# Mutating a minibinder against muconolactone Delta-isomerase

The target is muconolactone Delta-isomerase from Actinomycetes, an enzyme of the bacterial breakdown of aromatic compounds. The binder is a minibinder of 67 residues.

Target sequence: MTSHFIVQIELAAPDDLSAETLVSLRAQETVRARELAEAGALIRLWRIPTRWANIGLWAADDEAALRSTLDSLPLRSLMTITISPVVRHPSDPDGDCNQRTDQR

Starting binder sequence: MESLKEFLEKLKEYIKEKYGLDVSVEEMEKRYRKNGLVFPGMNERPELLIVAKEEDGEYYAEIYEFQ

A model of the two together, with the target as the first chain:
């Protein structure tokens, strides 16, 4: 069973983190995020303008599995994470776009 | 030999010309002295990182654009 979550991530690098390390971690993060998107775990991702932050739509079996996945992110130690579980709302306009209802 | 401030003034002009950003030389100098990351990819350009380095008495910049 797959659950969905809105995940807000704020990032900050400590003052003593080397530039080489940050550059390397950001490059690794791009690769890891692509892997998670291909696996269906990361569904949507939006940058929050004016900050080093993002909001994403994620899928996982439960919140514990989601946290384990987020812990695998190369930049995890720089992140402050907020997780909100969500379900489809009956009024979601995009909820019907990928399905055809065949009734009577 | 070019001083750090002289280099950062040139880098400021380069950043303005190439990216349309006004960055503070004083702030870049503070960041350089902490860890070399003179532009940490904040505000409207979170994908852009600029690292200033010194090698053999010369300053240069490495510019990274992440997805």
């Amino acid at each position: 069973m797959t659950s969905h979550f809105i995940v807000q991530i704020e990032l900050a690098a400590p003052d003593d983190l080397s530039a080489e390390t940050l550059v390397s971690l950001r490059a690794q993060e791009t690769v890891r995020a692509r892997e998670l998107a291909e696996a269906g775990a990361l569904i949507r991702l939006w940058r929050i303008p004016t900050r080093w932050a993002n909001i994403g739509l994620w899928a996982a079996d439960d919140e514990a599995a989601l946290r384990s996945t987020l812990d695998s992110l190369p930049l995890r130690s720089l992140m402050t994470i907020t997780i909100s579980p969500v379900v489809r709302h009956p009024s979601d306009p995009d909820g019907d776009c990928n399905q055809r209802t065949d009734q009577r | 030999m070019e001083s750090l401030k002289e280099f950062l003034e040139k880098l400021k002009e380069y950043i303005k010309e190439k990216y349309g950003l006004d960055v503070s030389v004083e702030e870049m100098e503070k960041r350089y002295r902490k860890n070399g990351l003179v532009f940490p990819g904040m505000n409207e350009r979170p994908e852009l990182l600029i690292v200033a380095k010194e090698e053999d008495g010369e300053y240069y910049a490495e510019i990274y654009e992440f997805q």

The site on the target brings together two stretches of chain. One runs from a loop holding A13, P14, D15 and L17 into a helical surface formed by A19, L22, V23, R26 and A27. The other includes the strand residues R47 and A53 and the loop between them, with I48, P49, R51 and W52.

All the structures and binding effects described here come from computation, and none has been measured. Each step is compared with the reference, meaning the best design so far. The first reference is the starting binder, which cannot be placed on the target with confidence.

## Step 1: N35L

The N35L variant is predicted to bind the target more weakly than the reference. The mutation replaces a polar amide in a binder loop with a hydrophobic side chain of similar size. Neither design has a reliable position on the target, so there are no contacts to explain the difference. The starting binder remains the reference.

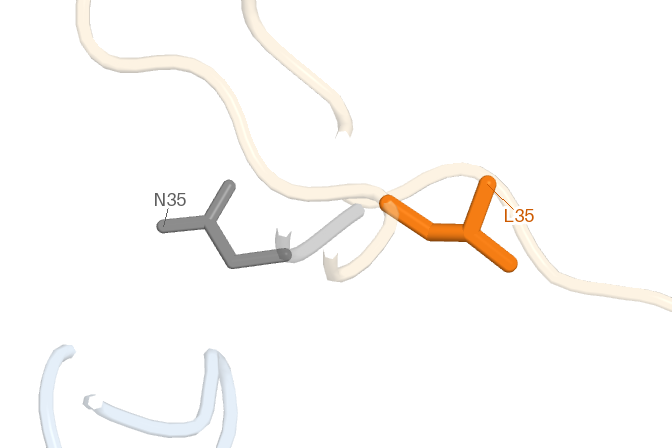
N35L, with the old binder laid onto the new pose and no target residue near enough to draw; close-ups show the old side chain in gray, the new one in orange and target residues in blue. The close-ups each come from a single predicted structure, whose polar contacts are dashed; the text counts only contacts that most of the models share.

## Step 2: M42Q, R45Y and P46M

With M42Q, R45Y and P46M together, the binder is expected to bind the target more readily. It also settles into a definite pose. Q42, on the binder's first strand, lies against the target's R47, hydrogen bonds to it, and makes further hydrogen bonds to the target backbone at I48, R51 and A53. A glutamine amide can both donate and accept hydrogen bonds, which suits exposed backbone in a way that methionine cannot.

The binder's new loop residues, Y45 and M46, only graze the target's R47. Q42 has the most conspicuous contacts, but the mutations arrive together, so none can be given the credit alone. All three are carried into the new reference.

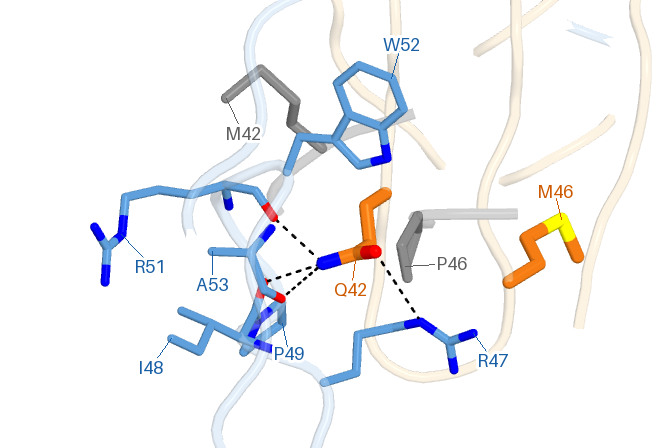
M42Q and P46M beside target residues R47, I48, P49, R51, W52 and A53, with the old binder laid onto the new pose.

## Step 3: E47I

Consider E47I, which worsens predicted binding. The binder's E47 sits on its second strand, resting against the target's R26 and W52. It forms a salt bridge with the arginine and a hydrogen bond with the tryptophan. An isoleucine side chain can make neither, and the variant has no dependable pose. The position probably needs a polar partner for these residues, and the glutamate stays.

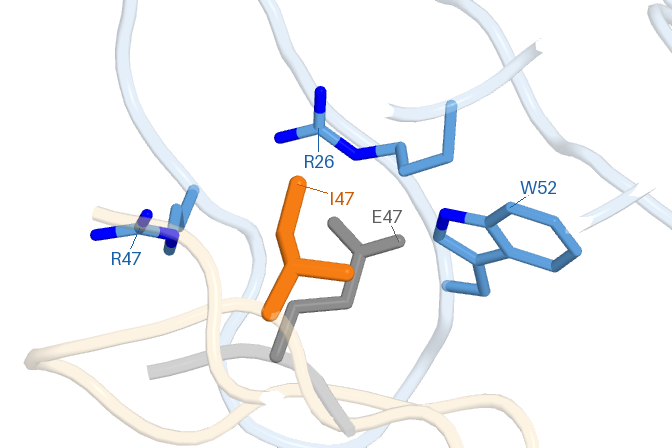
E47I with target residues R26, R47 and W52.

## Step 4: V38H

Modelling V38H against the target places it below the reference. V38, on the binder's first strand, touches the target's A19, a contact between small hydrophobic side chains. With histidine there, the binder's placement becomes uncertain. The larger, polar ring may fit this spot poorly, or it may support the strand less well than valine does. V38 is retained.

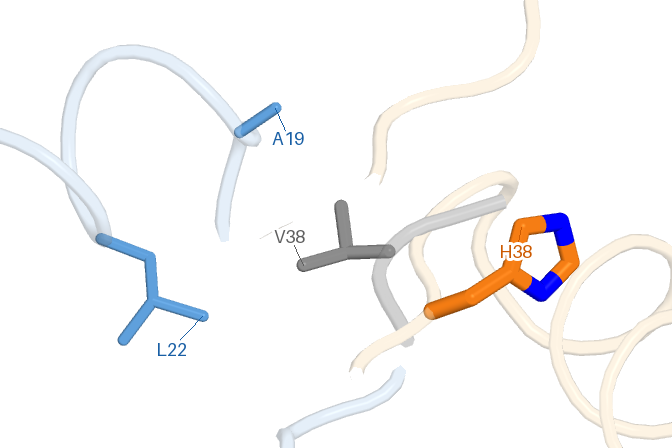
V38H near target residues A19 and L22, with the variant laid onto the earlier design's pose.

## Step 5: P40L

When P40L is introduced into the reference, predicted binding holds about steady. Proline and leucine at this position on the binder's first strand both lean on the target's W52, and both offer its ring a nonpolar surface.

Other contacts shift. The binder's K34 now touches the target's D15, and its Q42 touches the target's P49, while the binder's L49 loses contact with the target's R26 and W52. These gains and losses may roughly cancel. The reference keeps P40.

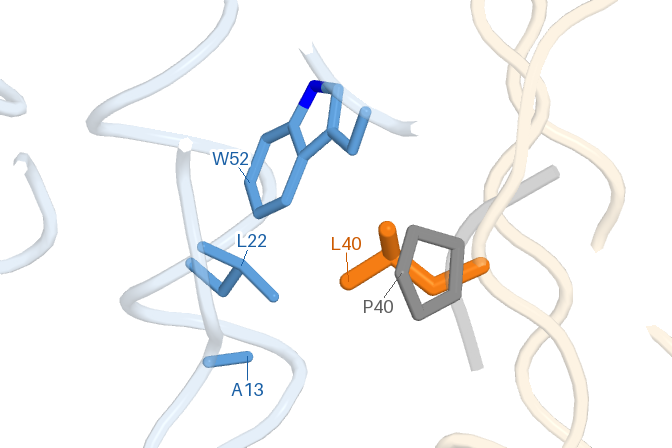
P40L with target residues A13, L22 and W52.

## Step 6: Q42E

The mutation Q42E loosens the binder's predicted hold on the target. A negative charge might seem a good match for a target loop carrying R47 and R51, but no salt bridge forms. E42 gives up glutamine's contacts with the target's R47 and its hydrogen bonds to the backbone of I48 and A53. It keeps the backbone bond at R51, and now touches the target's T50 and bonds to its backbone.

Elsewhere, the binder's K34 and N35 meet the target's D15, and the backbone of its E44 bonds to the target's R47, while its Q67 loses a backbone bond to the target's R26. Glutamate has the shape of glutamine, but its charged side chain cannot donate a hydrogen bond. That difference probably matters here, and Q42 stays.

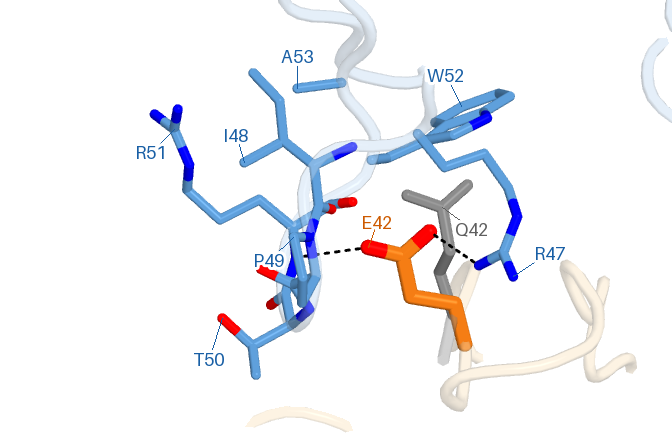
Q42E with the target stretch from R47 to A53.

## Step 7: E47Q

In the E47Q variant, computed binding is about as strong as in the reference. The binder's Q47 replaces the salt bridge to the target's R26 with a hydrogen bond. It still lies against the target's W52, though it no longer bonds to it. Nearby, the binder's Q42 gains contact with the target's P49 and loses its links to the target's R47 and the I48 backbone.

Read alongside E47I, this suggests that a polar group of the right reach matters more than the charge itself. With no clear gain, the reference keeps E47.

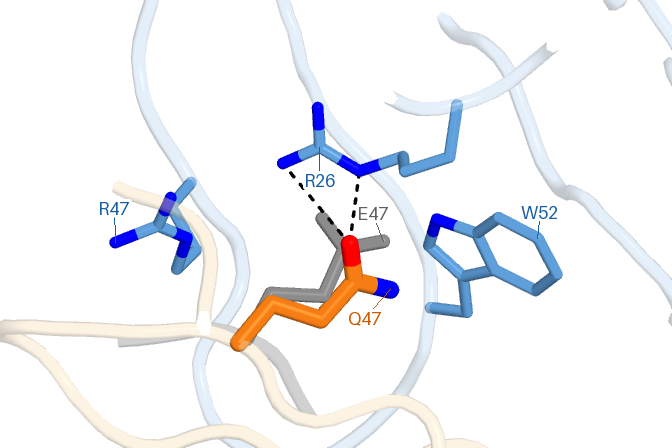
E47Q with target residues R26, R47 and W52.

## Step 8: Y45D, M46G and L49F

Carrying Y45D, M46G and L49F, the binder is predicted to bind less readily. Its loop positions 45 and 46 only brush the target's R47, both before and after. On the binder's second strand, L49 nestles among the target's L22, V23, R26 and W52, and F49 reaches the same residues.

The contacts therefore do not explain the decline. A rigid aromatic ring might fit less comfortably than leucine, or the altered loop might be less stable, but this step cannot separate the possibilities. None of the mutations is kept.

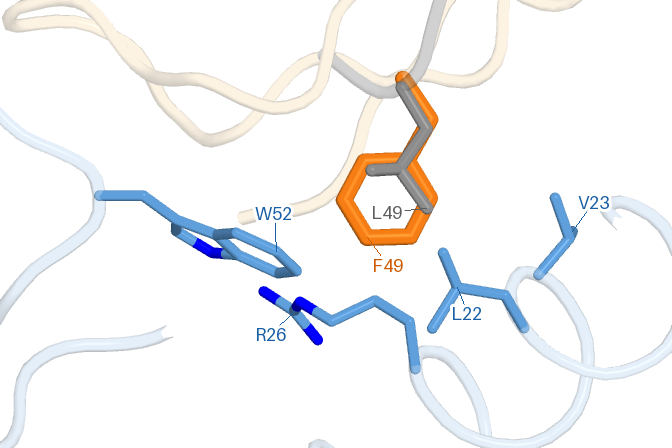
L49F among target residues L22, V23, R26 and W52.

## Step 9: F66I

F66I greatly worsens predicted binding. F66, on the binder's third strand, covers V23, R26 and A27 on the target helix. A flat aromatic ring is well suited to lying across small hydrophobic residues and along an arginine side chain.

Isoleucine is also hydrophobic, but it is shorter and branched, and the variant can no longer be placed reliably. The breadth of the ring appears to matter, so F66 remains.

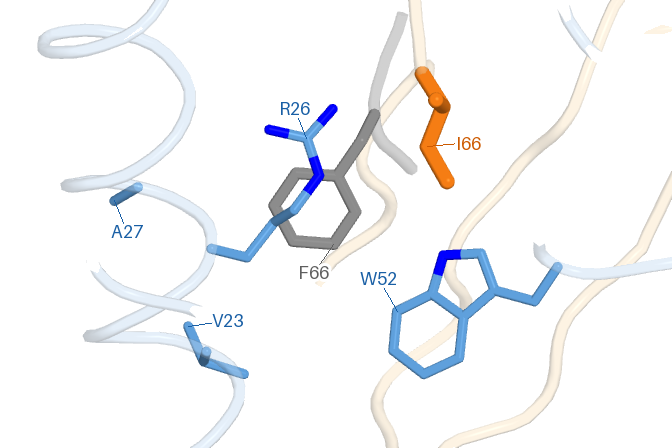
F66I with target residues V23, R26, A27 and W52.

## Step 10: E47H

The computed ranking puts E47H below the reference. Like glutamine, histidine at this binder position hydrogen bonds to the target's R26 and touches W52, without glutamate's salt bridge or its hydrogen bond to the tryptophan. This time, however, the binder's P40 and L49 both lose contact with W52, while its K34 gains a contact with the target's D15.

Since glutamine is tolerated, the missing charge is unlikely to be the whole explanation. The stiffer ring may disturb the packing around the tryptophan. E47 stays.

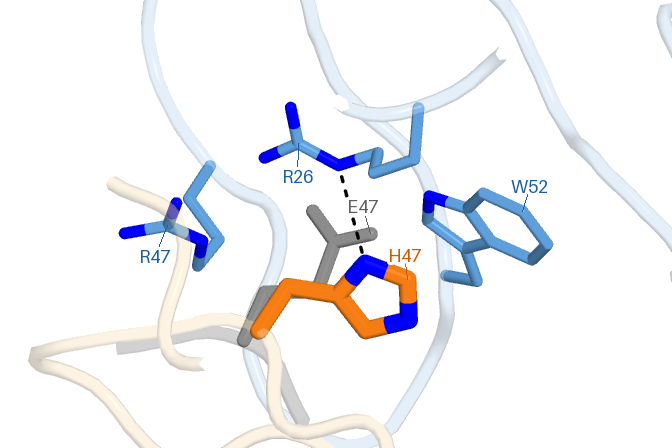
E47H with target residues R26, R47 and W52.

## Step 11: Q67D

When Q67D enters the reference, modelled binding improves. Q67 is the binder's last residue, and its backbone hydrogen bonds to the target's R26 and R47. D67 keeps only the bond to R47, so the direct contacts do not account for the gain.

One possibility is that extra negative charge near these arginines gives a favorable attraction, even without a salt bridge. D67 is carried into the new reference.

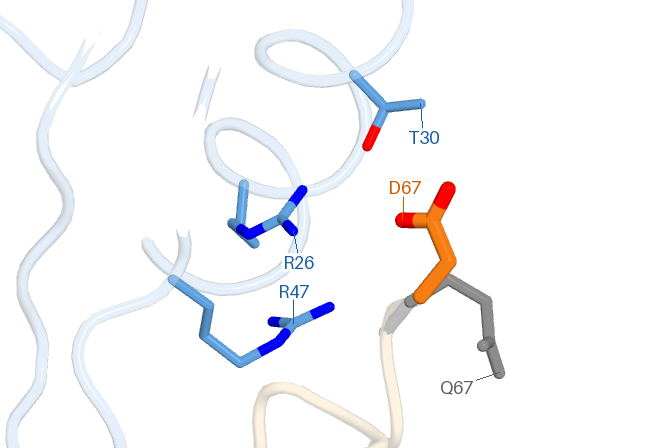
Q67D with target residues R26, T30 and R47.

## Step 12: M46G

M46G on its own leaves the binder with a looser predicted grip. Methionine and glycine at this binder loop position both make only glancing contact with the target's R47, so the interface offers no clear reason.

Glycine allows the backbone much more freedom, which could unsettle the loop joining the binder's Q42 and E47. The result also shows that the decline in step 8 need not be due to L49F. M46 is retained.

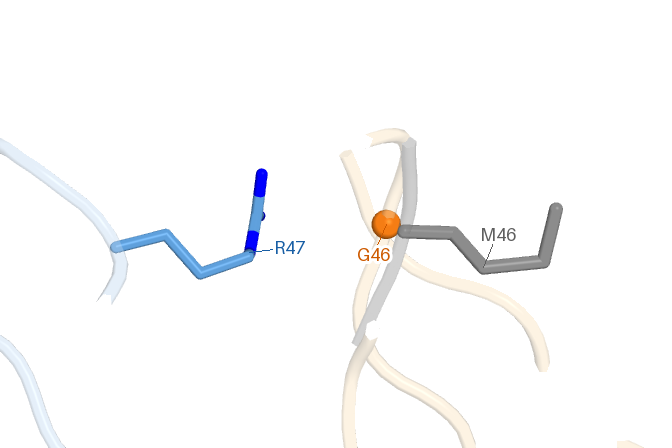
M46G beside target residue R47.

## Step 13: E47I

In the E47I variant, now built on the reference containing D67, predicted binding is far weaker. The binder's E47 again provides a salt bridge to the target's R26 and a hydrogen bond to W52, while lying against both. Removing it again leaves the pose uncertain.

The acidic residue at the binder's end evidently does not stand in for a polar side chain at position 47. The reference is unchanged.

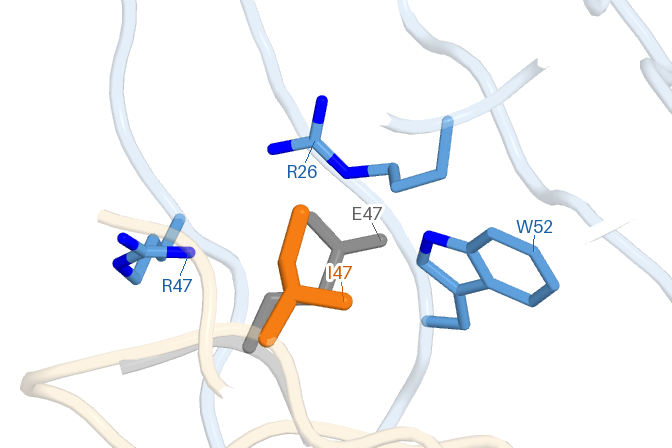
E47I with target residues R26, R47 and W52.

## Step 14: N35Y, E47D and F66E

With N35Y, E47D and F66E, the binder is expected to bind far less readily, and it has no trustworthy pose. In the reference, the binder's N35 hydrogen bonds to the backbone of the target's L17, its E47 engages the target's R26 and W52, and its F66 lies over the target's R26 and A27.

Tyrosine replaces a compact amide with a bulky ring, aspartate keeps the charge but shortens the reach, and glutamate puts a charge where an aromatic face was. Step 9 makes the loss of F66 a plausible contributor, but the individual effects cannot be separated. All three mutations are dropped.

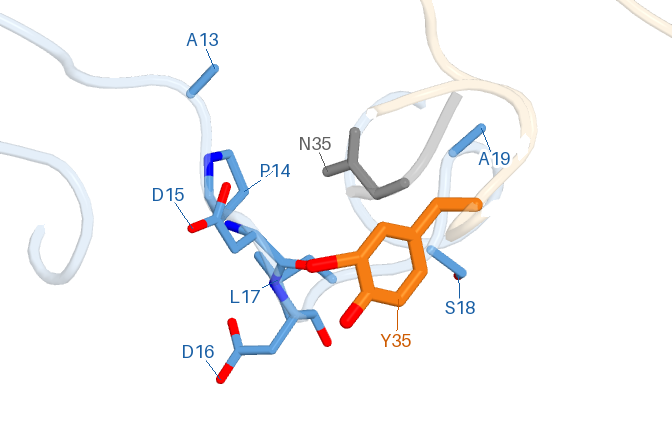
N35Y beside the target stretch from A13 to A19.

## Step 15: P40Q

Next is P40Q, which worsens computed binding. Glutamine at this binder position still touches the target's W52, and the backbone of the binder's Y45 gains a hydrogen bond to the target's R47, so no lost contact explains the result.

Leucine is tolerated here, which suggests that a polar amide suits this spot beside the tryptophan less well than a nonpolar group does. The reference keeps P40.

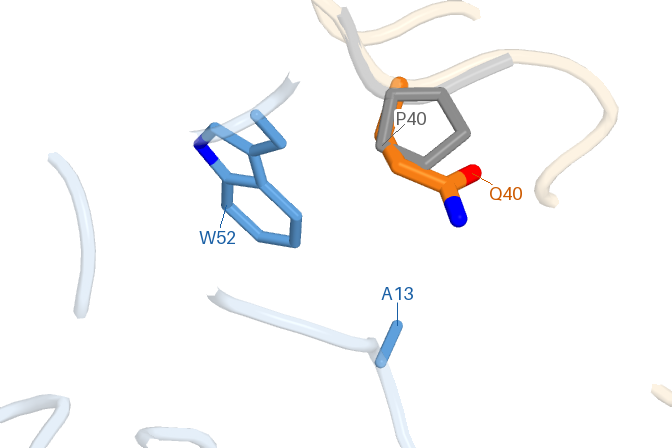
P40Q with target residues A13 and W52.

## Step 16: P40A

Modelling places P40A far above the reference. Alanine keeps the binder's contact with the target's W52, and the backbone of the binder's E44 gains a hydrogen bond to the target's R47. That bond also appears in the less favorable Q42E variant, so it is no guarantee of improvement.

Alanine frees the strand from proline's ring constraint, but so do leucine and glutamine, and neither helps. What probably sets alanine apart is that it does so with only a methyl group, which may let the strand sit more comfortably against W52. A40 joins the new reference.

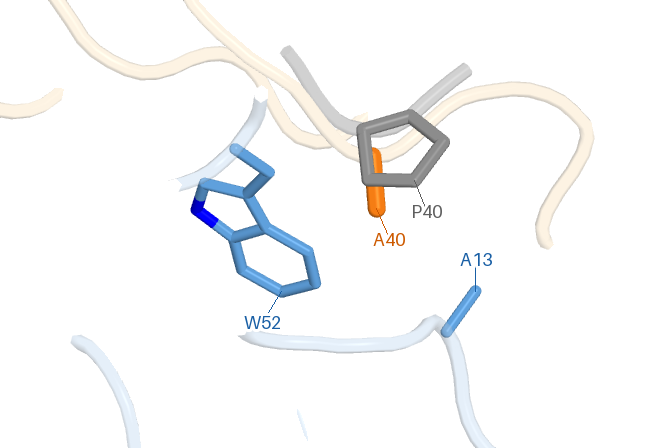
P40A with target residues A13 and W52.

## Step 17: A40K

When A40K is introduced, predicted binding declines sharply. The binder's small nonpolar contact with the target's W52 gives way to a long, positively charged side chain, and the pose becomes unreliable. Crowding and the cost of partly burying a charge could both contribute. A40 stays.

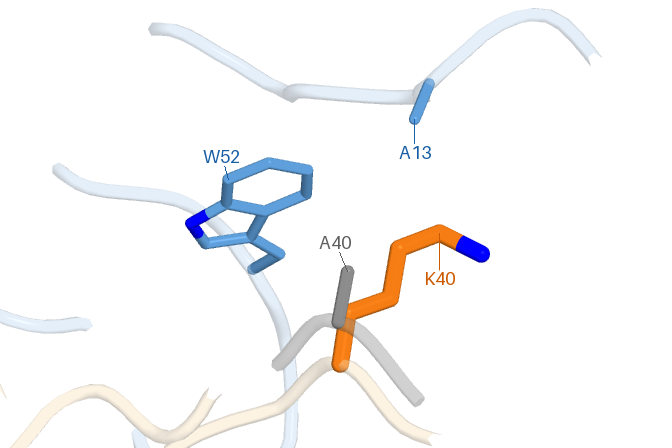
A40K with target residues A13 and W52.

## Step 18: A40M

The mutation A40M makes the binder's modelled hold much looser. Methionine touches the target's W52 and reaches its A13 as well. The binder's Q42 gains a backbone-to-backbone hydrogen bond with the target's T50 but loses contact with W52, and the binder's E44 loses its backbone bond to the target's R47.

Methionine is uncharged, so size seems sufficient to cause trouble here, perhaps by displacing the neighboring strand and loop. Reaching an additional target residue does not necessarily improve the fit. A40 is kept.

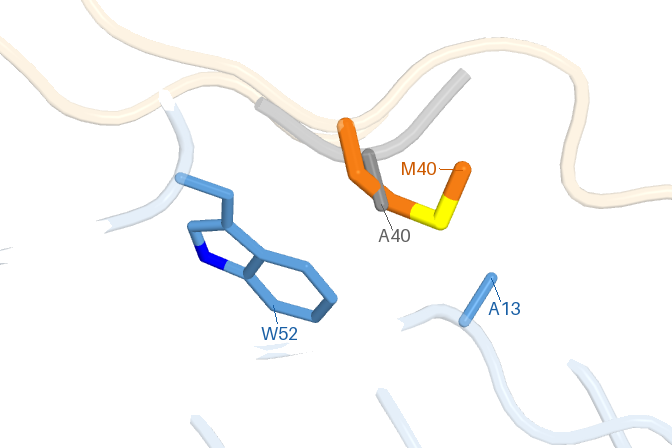
A40M with target residues A13 and W52.

## The resulting design

The best design is the one from step 16, carrying P40A, M42Q, R45Y, P46M and Q67D. It is predicted to bind far better than the starting binder, and its interface is modelled with confidence.

Final binder sequence: MESLKEFLEKLKEYIKEKYGLDVSVEEMEKRYRKNGLVFAGQNEYMELLIVAKEEDGEYYAEIYEFD

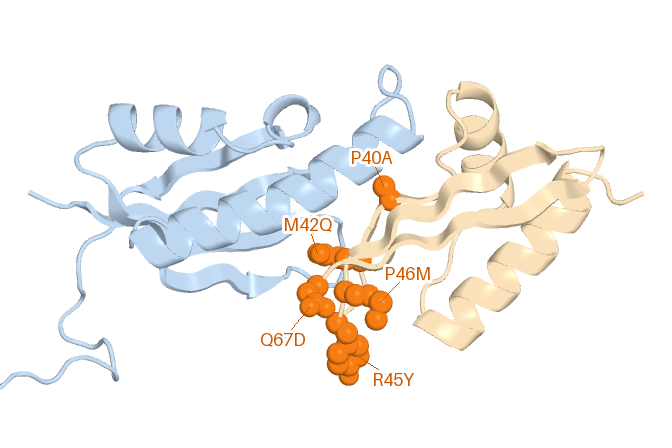
The whole final complex, with the target in pale blue, the binder in pale orange and the side chains that differ from the start as orange spheres.

## What this target wants from a binder

Around the target's W52 and R26, the predictions favor a small nonpolar residue at binder position 40 and a flexible polar one at 47. Alanine does best among the residues tried at 40, while glutamate and glutamine do about equally well at 47. For the target loop between R47 and A53, they favor glutamine at binder position 42, where the amide can bond to exposed backbone.

Along the target helix, the predictions favor keeping the aromatic F66 over R26 and A27, and V38 in preference to histidine. The binder's L49 lies among the target's L22, V23, R26 and W52, although it is never mutated alone. The binder's L37, V51 and Y64 add hydrophobic contacts with the target's L22, A19 and V23, respectively, and their importance is untested.

At the edges of the final model, the binder's K34 forms a salt bridge with the target's D15, and its N35 bonds to the target backbone at P14 and L17. The backbones of the binder's E44 and D67 bond to the target's R47 and R26, respectively, and aspartate is favored over glutamine at 67.

The predictions argue against long or polar side chains at binder position 40, glutamate at 42, glycine at 46, isoleucine or histidine at 47, and losing the ring at 66. Although the site is rich in arginine, they favor negative charge only in particular places.